# Design review: a minibinder against the flagellar assembly factor FliW

The target was FliW from a Thermoleophilia bacterium, a protein that helps bacteria control the building of their flagella. The binder was a 71-residue minibinder made of short helices joined by loops.

Target sequence: MTTIQVESTRFGPFDVESEIVLHFPQGMIGFPRQSDYVLIKQRDDSVFLWLHSTTDASLAFPVVLPWAFYWDYEVKLSDDDLGSIEVLNASQISILCVVNVGSDVRQGTINLFSPIVINNDNRTAKQVINTADGYSTRDRLFKAAGDPTPVAMHEGESRNVAILTQAA

Starting binder sequence: MISEEELKAFANNPGYKNPSKAVKELKKTDLSIFSKELLKEAKKQLEKIKKWPGAPKEEIEEVIKKIEKYL

Co-folded model of the target and the binder:
Amino acid sequence: MTTIQVESTRFGPFDVESEIVLHFPQGMIGFPRQSDYVLIKQRDDSVFLWLHSTTDASLAFPVVLPWAFYWDYEVKLSDDDLGSIEVLNASQISILCVVNVGSDVRQGTINLFSPIVINNDNRTAKQVINTADGYSTRDRLFKAAGDPTPVAMHEGESRNVAILTQAA
Amino acid sequence: MISEEELKAFANNPGYKNPSKAVKELKKTDLSIFSKELLKEAKKQLEKIKKWPGAPKEEIEEVIKKIEKYL
């Protein structure tokens, strides 16, 4: 079992198994040269994760499972995008959306227009354009009624890296 | 109707492409065709999803109760 050390200004250094590293052949939007990331999950029951670069200690994106906030979220992806990460069927993929949260997470927004698609079989990922109508890069993360208490990210728990799809 | 493969994927991955579709299909599916072990894992996933801020808690609880009849 091979481990790599990841530097982090947010979490301090932590070790991950190399098998959990996600490869973004085209990087994230705005960061085309940062291709390798890990997902960090503070709590097993949290929908909030950090997508953390393995090579830039300061680069991480807060991400969520979009259905946790938009139960009826619809994703339509082009054949070209699916082909570029070798997706053959829907059972292979996981979907995450970048969020923008400041000091008041209740004012946060979610990018439903450009989700991250992960091929769980080969661990490649791509930020793509969702061609379904009605979504923006800045939709409200919390709808008006029933604001839940957000789960805070906790420093020092970086070794609890989650893979959204677990093969048996 | 949800297949065994789809139910396994749902049970193992809360970010499965469309969990609202999975819940809707579970309501329509004859659950007696699945093993108790698989149904237990699906229930565990539904208990987690029920806590999601946007989740339709009552609808999910109905599916949990349906599963429990076969456990």

Nothing here was tested at the bench: the structures and every change in binding were predicted, not measured.

## The site and the starting interface

The target's site is mostly nonpolar. W67, A68 and F69 lie on a helix, with L65, W71 and V75 in the loops beside it. A90 and S91 sit on a second helix, and I93, S94 and I95 form a strand edge. D72 adds a negative charge close to W71.

In the starting model, the binder met this surface with two loops and parts of three helices. In the first loop, N13 hydrogen-bonded to target S94, P14 lay against target L65, and K17 rested on target A90 and I93. P19, S20 and V23 on helix 2 faced the target's tryptophans. The second loop held W52, which touched target V47, L65, W67, A68 and W71, followed by P53, G54 and P56. I49 on helix 3 and I60 on helix 4 also reached target W71.

Each trial below was compared with the baseline, meaning the best design so far.

## Helix 4 and the outer positions

Trial 1 combined the mutations N12->R, on helix 1, and I60->K, on helix 4. The variant's engagement with the target likely faded, and by a wide margin, so the baseline stayed. N12 had no steady target contact, and R12 found none. I60 had rested on target W71, and K60 still did. The contacts therefore don't account for the drop, though a charged lysine probably suits that aromatic surface less well than isoleucine.

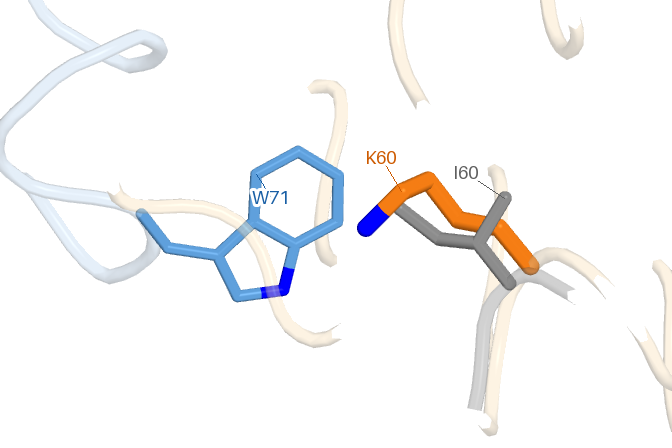
Close-up of I60->K beside target W71, with the old side chain in gray, the new one in orange and the target's residues in blue. Only one of the repeated predictions is pictured each time, with dashes for its possible hydrogen bonds; the text counts only contacts that most of the models share.

Trial 2 combined K48->L, on helix 3, with I60->Y, on helix 4. As long as both were included, the binder was predicted to fall far short of the baseline, which was kept. K48 had made no steady contact, while I60 had lain against target W71. The model gave no trustworthy placement for the variant, so its contacts can't explain the result. Tyrosine's bulk at position 60 may have been part of the problem.

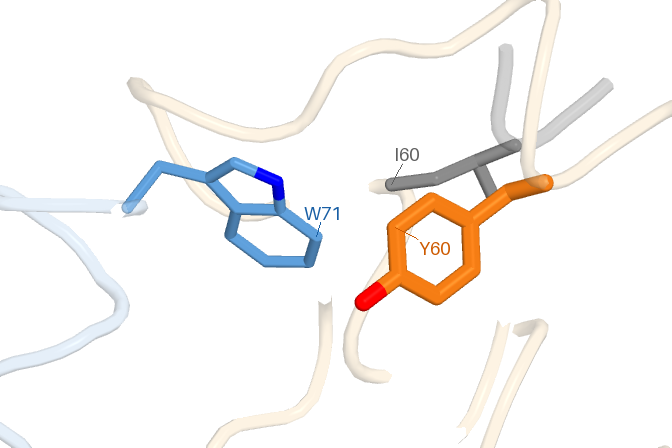
Close-up of I60->Y beside target W71.

Trial 3 combined N18->Q, in the first loop, with K48->Y, on helix 3. The variant's predicted affinity for the target was maintained, and the baseline was not replaced. Q18 brushed target W67 just as N18 had. Y48 gained a contact with target D45, and the neighboring loop picked up a few more, including a backbone hydrogen bond between G15 and target I95. Those additions brought no predicted gain, perhaps because position 48 lies at the rim of the site.

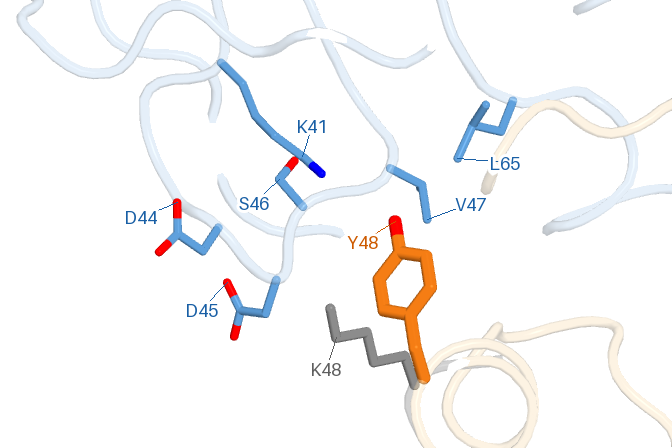
Close-up of K48->Y near target K41, D44, D45, S46, V47 and L65.

## Residues 16, 54 and 56

Trial 4 combined N18->W, in the first loop, with G54->M, in the second. Under this pair, predicted affinity held steady, and the baseline carried on unchanged. W18 settled against target W67 and V75, where N18 had made only slight contact. M54 kept the backbone hydrogen bond that G54 shared with target A68 and added contact with target F69. The extra nonpolar surface produced no predicted benefit, and the contacts don't show why.

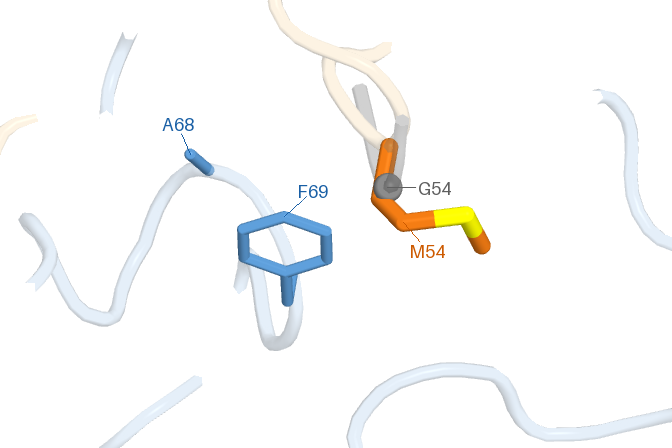
Close-up of G54->M near target A68 and F69.

Trial 5 combined Y16->F, in the first loop, with V23->F, on helix 2. The variant's engagement with the target likely intensified, and it became the new baseline. The binder shifted in its modelled pose. Y16 had only grazed the target; F16 reached L39, L49, S94, L96, L164 and A168 and shared a backbone hydrogen bond with I95. F23 kept V23's contact with target W71. N13 lost its bond to S94 and I60 lost W71, so neither was essential to the gain. More aromatic surface probably suited this nonpolar site, but the pair can't be separated.

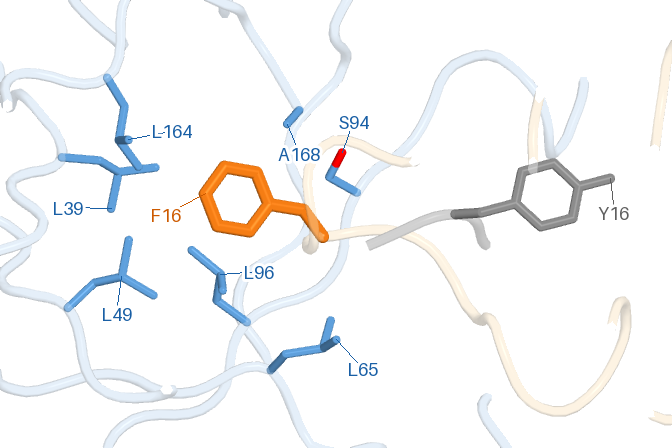
Close-up of Y16->F, the old binder laid onto the new pose, with target L39, L49, L65, S94, L96, L164 and A168.

Trial 6 combined F16->P, in the first loop, with P56->E, in the second. As long as both were present, the binder was predicted to underperform the baseline badly, so neither was adopted. P16 lost nearly all of F16's contacts and only skimmed target I93. E56 still touched target W71, as P56 had. Hydrogen bonds from K17 and S20 to the target also disappeared. The small, non-aromatic proline probably could not fill the space phenylalanine had occupied.

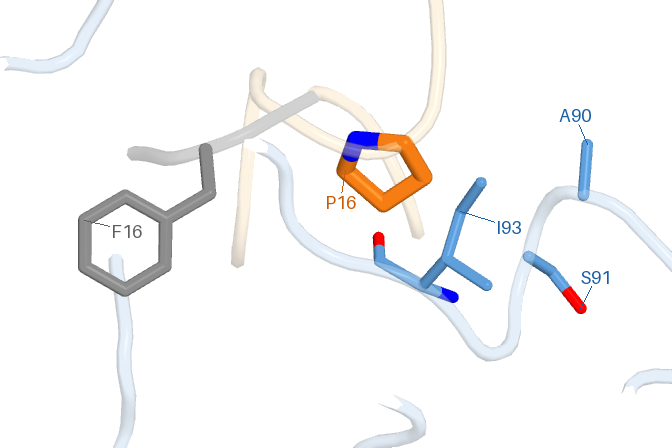
Close-up of F16->P, the old binder laid onto the new pose, with target A90, S91 and I93.

## The tryptophan loop

Trial 7 combined W52->Y and P56->S, both in the second loop. The variant's predicted affinity for the target decreased sharply, and the baseline stood. W52 had touched target V47, L65, W67, A68 and W71; Y52 kept V47, L65 and A68 but lost both tryptophans. S56 made no steady contact, whereas P56 had rested on target W71. The likely reason is lost nonpolar contact around W71, with either mutation able to contribute.

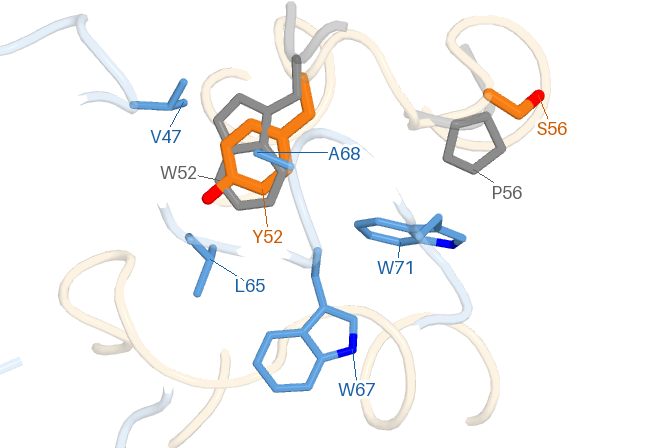
Close-up of W52->Y and P56->S near target V47, L65, W67, A68 and W71.

Trial 8 combined K17->S, in the first loop, with W52->Q, in the second. Under this pair, predicted affinity went down by a large amount, and the baseline was retained. The modelled pose moved. Q52 left the tryptophan's pocket, and its side chain hydrogen-bonded to the backbone of target V151. S17 lost the hydrogen bond K17's side chain had made to the backbone of target S91. The salt bridge from K24 to target D72 and the backbone bond between G54 and target A68 were gone too. Polar glutamine was probably a poor substitute for tryptophan on this nonpolar surface.

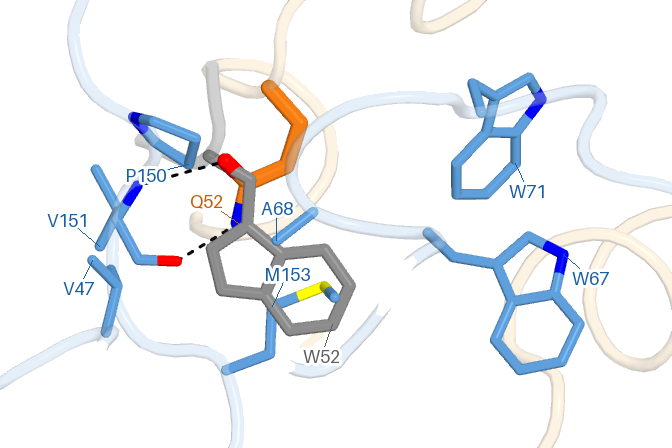
Close-up of W52->Q near target V47, W67, A68, W71, P150, V151 and M153.

## Helix 2 and the second loop

Trial 9 combined P19->L, at the start of helix 2, with A55->P, in the second loop. The variant's engagement with the target likely strengthened, and it replaced the baseline. L19 kept P19's contact with target W67. P55 rested firmly on target A68 and W71, which A55 had only grazed. The pose shifted: E5 gained a hydrogen bond to S91 and N13 regained its bond to S94, while F16 gave up L39, L49 and S94. Added nonpolar contact at position 55 may have helped, but the trial doesn't isolate it.

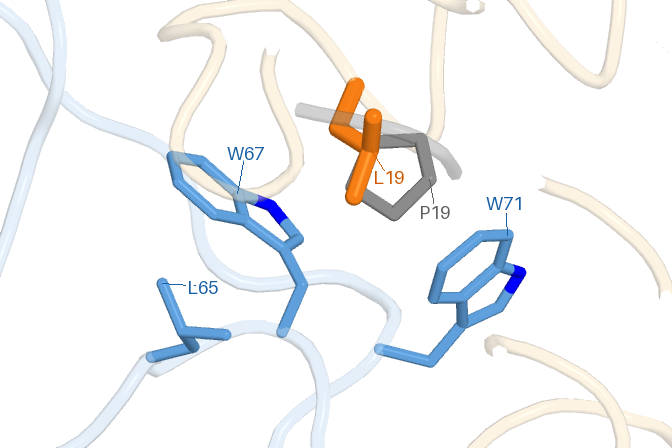
Close-up of P19->L near target L65, W67 and W71.

Trial 10 combined W52->F and P53->V, neighbors in the second loop. As long as both were included, the binder was predicted to trail the baseline by a long way, and the baseline was kept. W52 had covered target V47, L65, W67 and A68, while P53 had sat on A68 and F69. The variant could not be placed reliably, so there are no new contacts to compare. Phenylalanine is aromatic but smaller than tryptophan, which may have left part of the pocket unfilled.

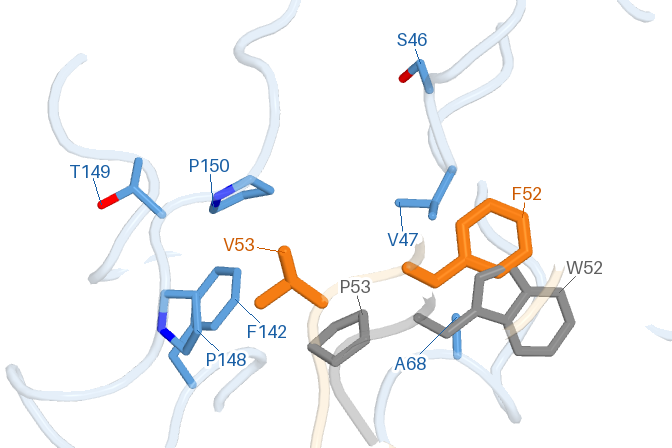
Close-up of W52->F and P53->V near target S46, V47, A68, F142, P148, T149 and P150.

Trial 11 combined S20->E, on helix 2, with P55->E, in the second loop. The variant's predicted affinity for the target decreased strongly, leaving the baseline in place. S20's side chain had hydrogen-bonded to the backbone of target W71, and P55 had rested on A68 and W71. The model found no dependable pose with the two glutamates. Their negative charges probably fit poorly on a nonpolar patch that already has D72 nearby.

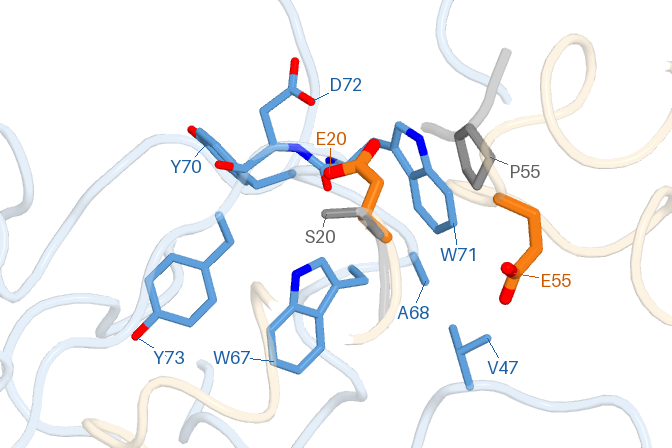
Close-up of P55->E and S20->E, the variant laid onto the earlier design's pose, with target V47, W67, A68, Y70, W71, D72 and Y73.

## Around F16 and the two glycines

Trial 12 combined F16->A, in the first loop, with I49->V, on helix 3. Under this pair, predicted affinity went down steeply, so the baseline was unchanged. F16 had rested on target S91; A16 made only passing contact with W67, I93 and S94. V49 still touched target W71, as I49 had. K17 also lost its backbone hydrogen bond with target I93. Alanine was probably too small for position 16, although I49->V can't be excluded as a cause.

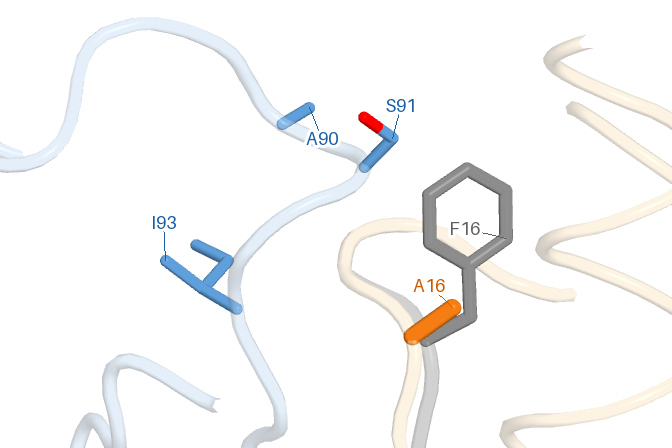
Close-up of F16->A near target A90, S91 and I93.

Trial 13 combined F16->L, in the first loop, with P56->V, in the second. The variant's engagement with the target likely weakened greatly, and the baseline remained. F16 had touched target S91 and P56 had touched W71. No believable pose emerged for the variant, so the contacts can't say which mutation mattered. Leucine is nonpolar but lacks an aromatic ring, which may matter at position 16.

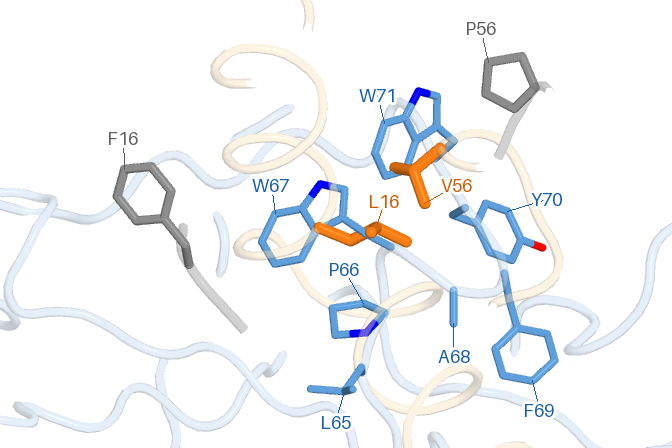
Close-up of F16->L and P56->V, the variant laid onto the earlier design's pose, with target L65, P66, W67, A68, F69, Y70 and W71.

Trial 14 combined F23->Y, on helix 2, with G54->D, in the second loop. As long as both were included, the binder was expected to do far worse than the baseline, which was not changed. Y23 stayed against target W71, as F23 had. D54 lost the backbone hydrogen bond with target A68 and made only light contact with A68, F69 and K143. That lost bond is a plausible cause, since M54 had kept it and held level in an earlier trial.

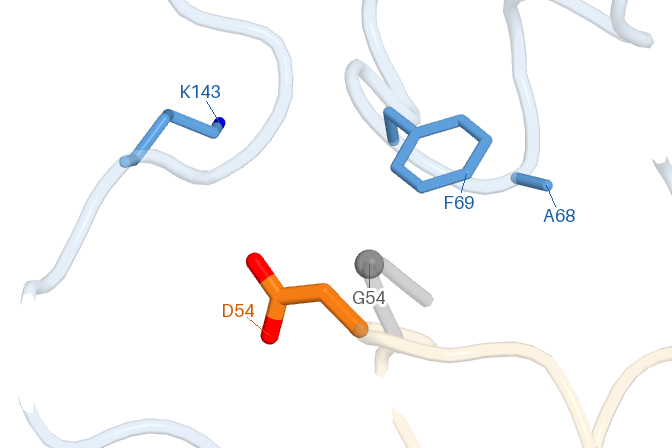
Close-up of G54->D near target A68, F69 and K143.

Trial 15 combined G15->S, in the first loop, with I49->T, on helix 3. The variant's predicted affinity for the target decreased by a large margin, and the baseline was kept. G15 had shared a backbone hydrogen bond with target I95, and I49 had rested on W71. The model did not settle on a convincing pose, so the fate of both contacts is unknown. Serine's added bulk may have crowded the close approach to the strand.

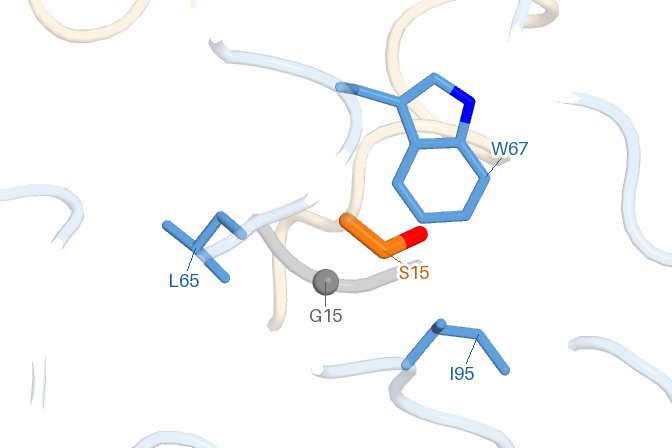
Close-up of G15->S, the variant laid onto the earlier design's pose, with target L65, W67 and I95.

## The strand-facing loop and helix 2

Trial 16 combined K17->N, in the first loop, with W52->Y, in the second. Under this pair, predicted affinity went down heavily, and the baseline held. K17 had rested on target V75, L77, I93 and I95 and shared a backbone hydrogen bond with I93. N17 lost that bond and only skimmed W67, V75 and I95. Y52 kept target V47 and A68 but lost L65 and W67. Small, polar asparagine probably gave the nonpolar strand too little to hold, though the change at W52 may weigh as much.

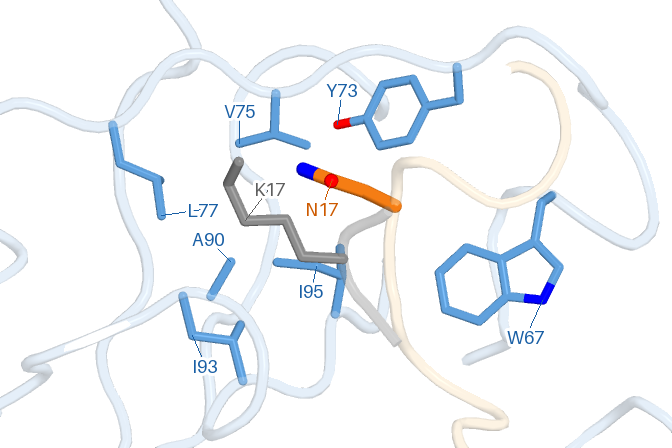
Close-up of K17->N near target W67, Y73, V75, L77, A90, I93 and I95.

Trial 17 combined F16->Y and K17->V, adjacent in the first loop. The variant's engagement with the target likely increased, and it became the baseline. Y16, the starting design's residue, kept F16's contact with target S91. V17 touched target V75, A90, I93 and I95 and preserved the backbone hydrogen bond with I93. An uncharged, nonpolar valine probably suits these neighbors better than lysine, but the two mutations were not tested apart.

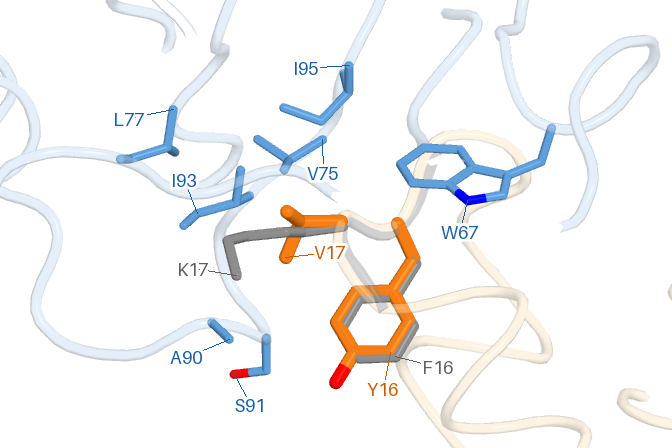
Close-up of K17->V and F16->Y near target W67, V75, L77, A90, S91, I93 and I95.

Trial 18 combined P14->G, in the first loop, with F23->W, on helix 2. As long as both were included, the binder was predicted to lag far behind the baseline, so neither was carried forward. G14 lost P14's contact with target L65, while W23 still met target W71 as F23 had. N13 lost its hydrogen bonds to I93 and S94, and Y16 came away from S91. Glycine has no side chain to cover L65, which may have loosened this loop.

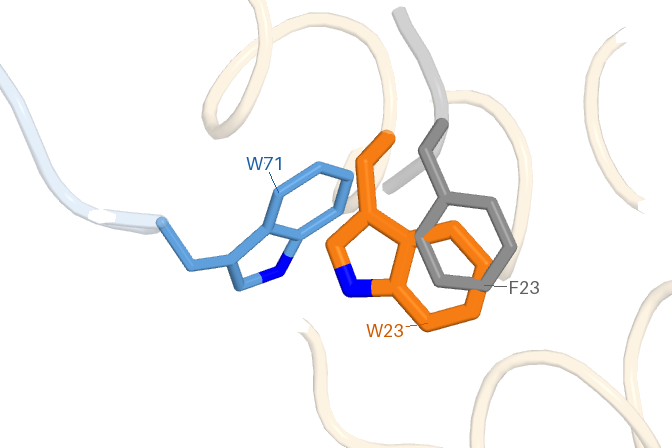
Close-up of F23->W near target W71.

## The final design

The overall best was the design from trial 17, predicted to bind far better than the start. It differs by K17->V, P19->L, V23->F and A55->P; position 16 ended as the original tyrosine.

Final binder sequence: MISEEELKAFANNPGYVNLSKAFKELKKTDLSIFSKELLKEAKKQLEKIKKWPGPPKEEIEEVIKKIEKYL

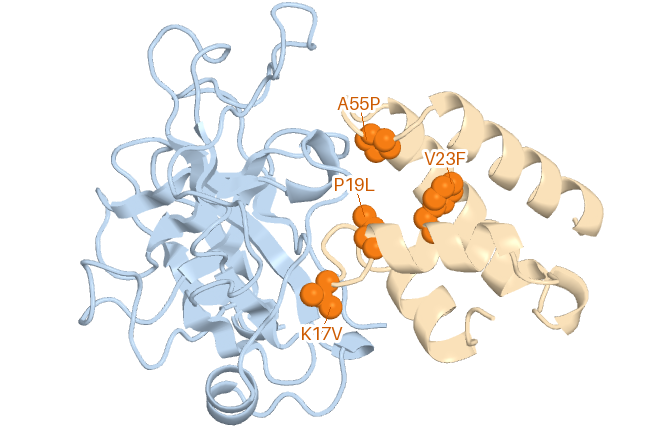
The whole final complex, with the target in pale blue, the binder in pale orange and the side chains that differ from the start as orange spheres.

## What this target wants from a binder

Every trial changed two residues, so these lessons describe what the predictions favor, not proven single effects.

The second loop should keep W52 against target V47, L65, W67 and A68. Tyrosine, phenylalanine and glutamine all came with large predicted losses, each alongside another mutation. Prolines at 53, 55 and 56 cover the nearby nonpolar surface, and no replacement for any of them did well. At 54, the backbone hydrogen bond with target A68 seems to matter more than the side chain: methionine kept it and held level, while aspartate lost it.

The first loop should lie along the target's strand. The predictions favor proline at 14, glycine at 15, an aromatic at 16 and a nonpolar residue such as valine at 17. Proline, alanine and leucine at 16 all fared badly, as did serine and asparagine at 17. N13 adds polar contacts with target I93 and S94.

Helix 2 should offer leucine at 19, serine at 20 and phenylalanine at 23 to target W67 and W71, with K24 paired to D72. Tyrosine and tryptophan at 23 both kept the W71 contact, so their partners may explain those losses. I49 also supports W71, and neither valine nor threonine improved on it.

What to avoid is acidic or small polar side chains against the nonpolar surface, and anything that breaks the loops' backbone bonds to A68, I93 and I95. Extra contacts at the rim, around 18 and 48, brought no predicted gain.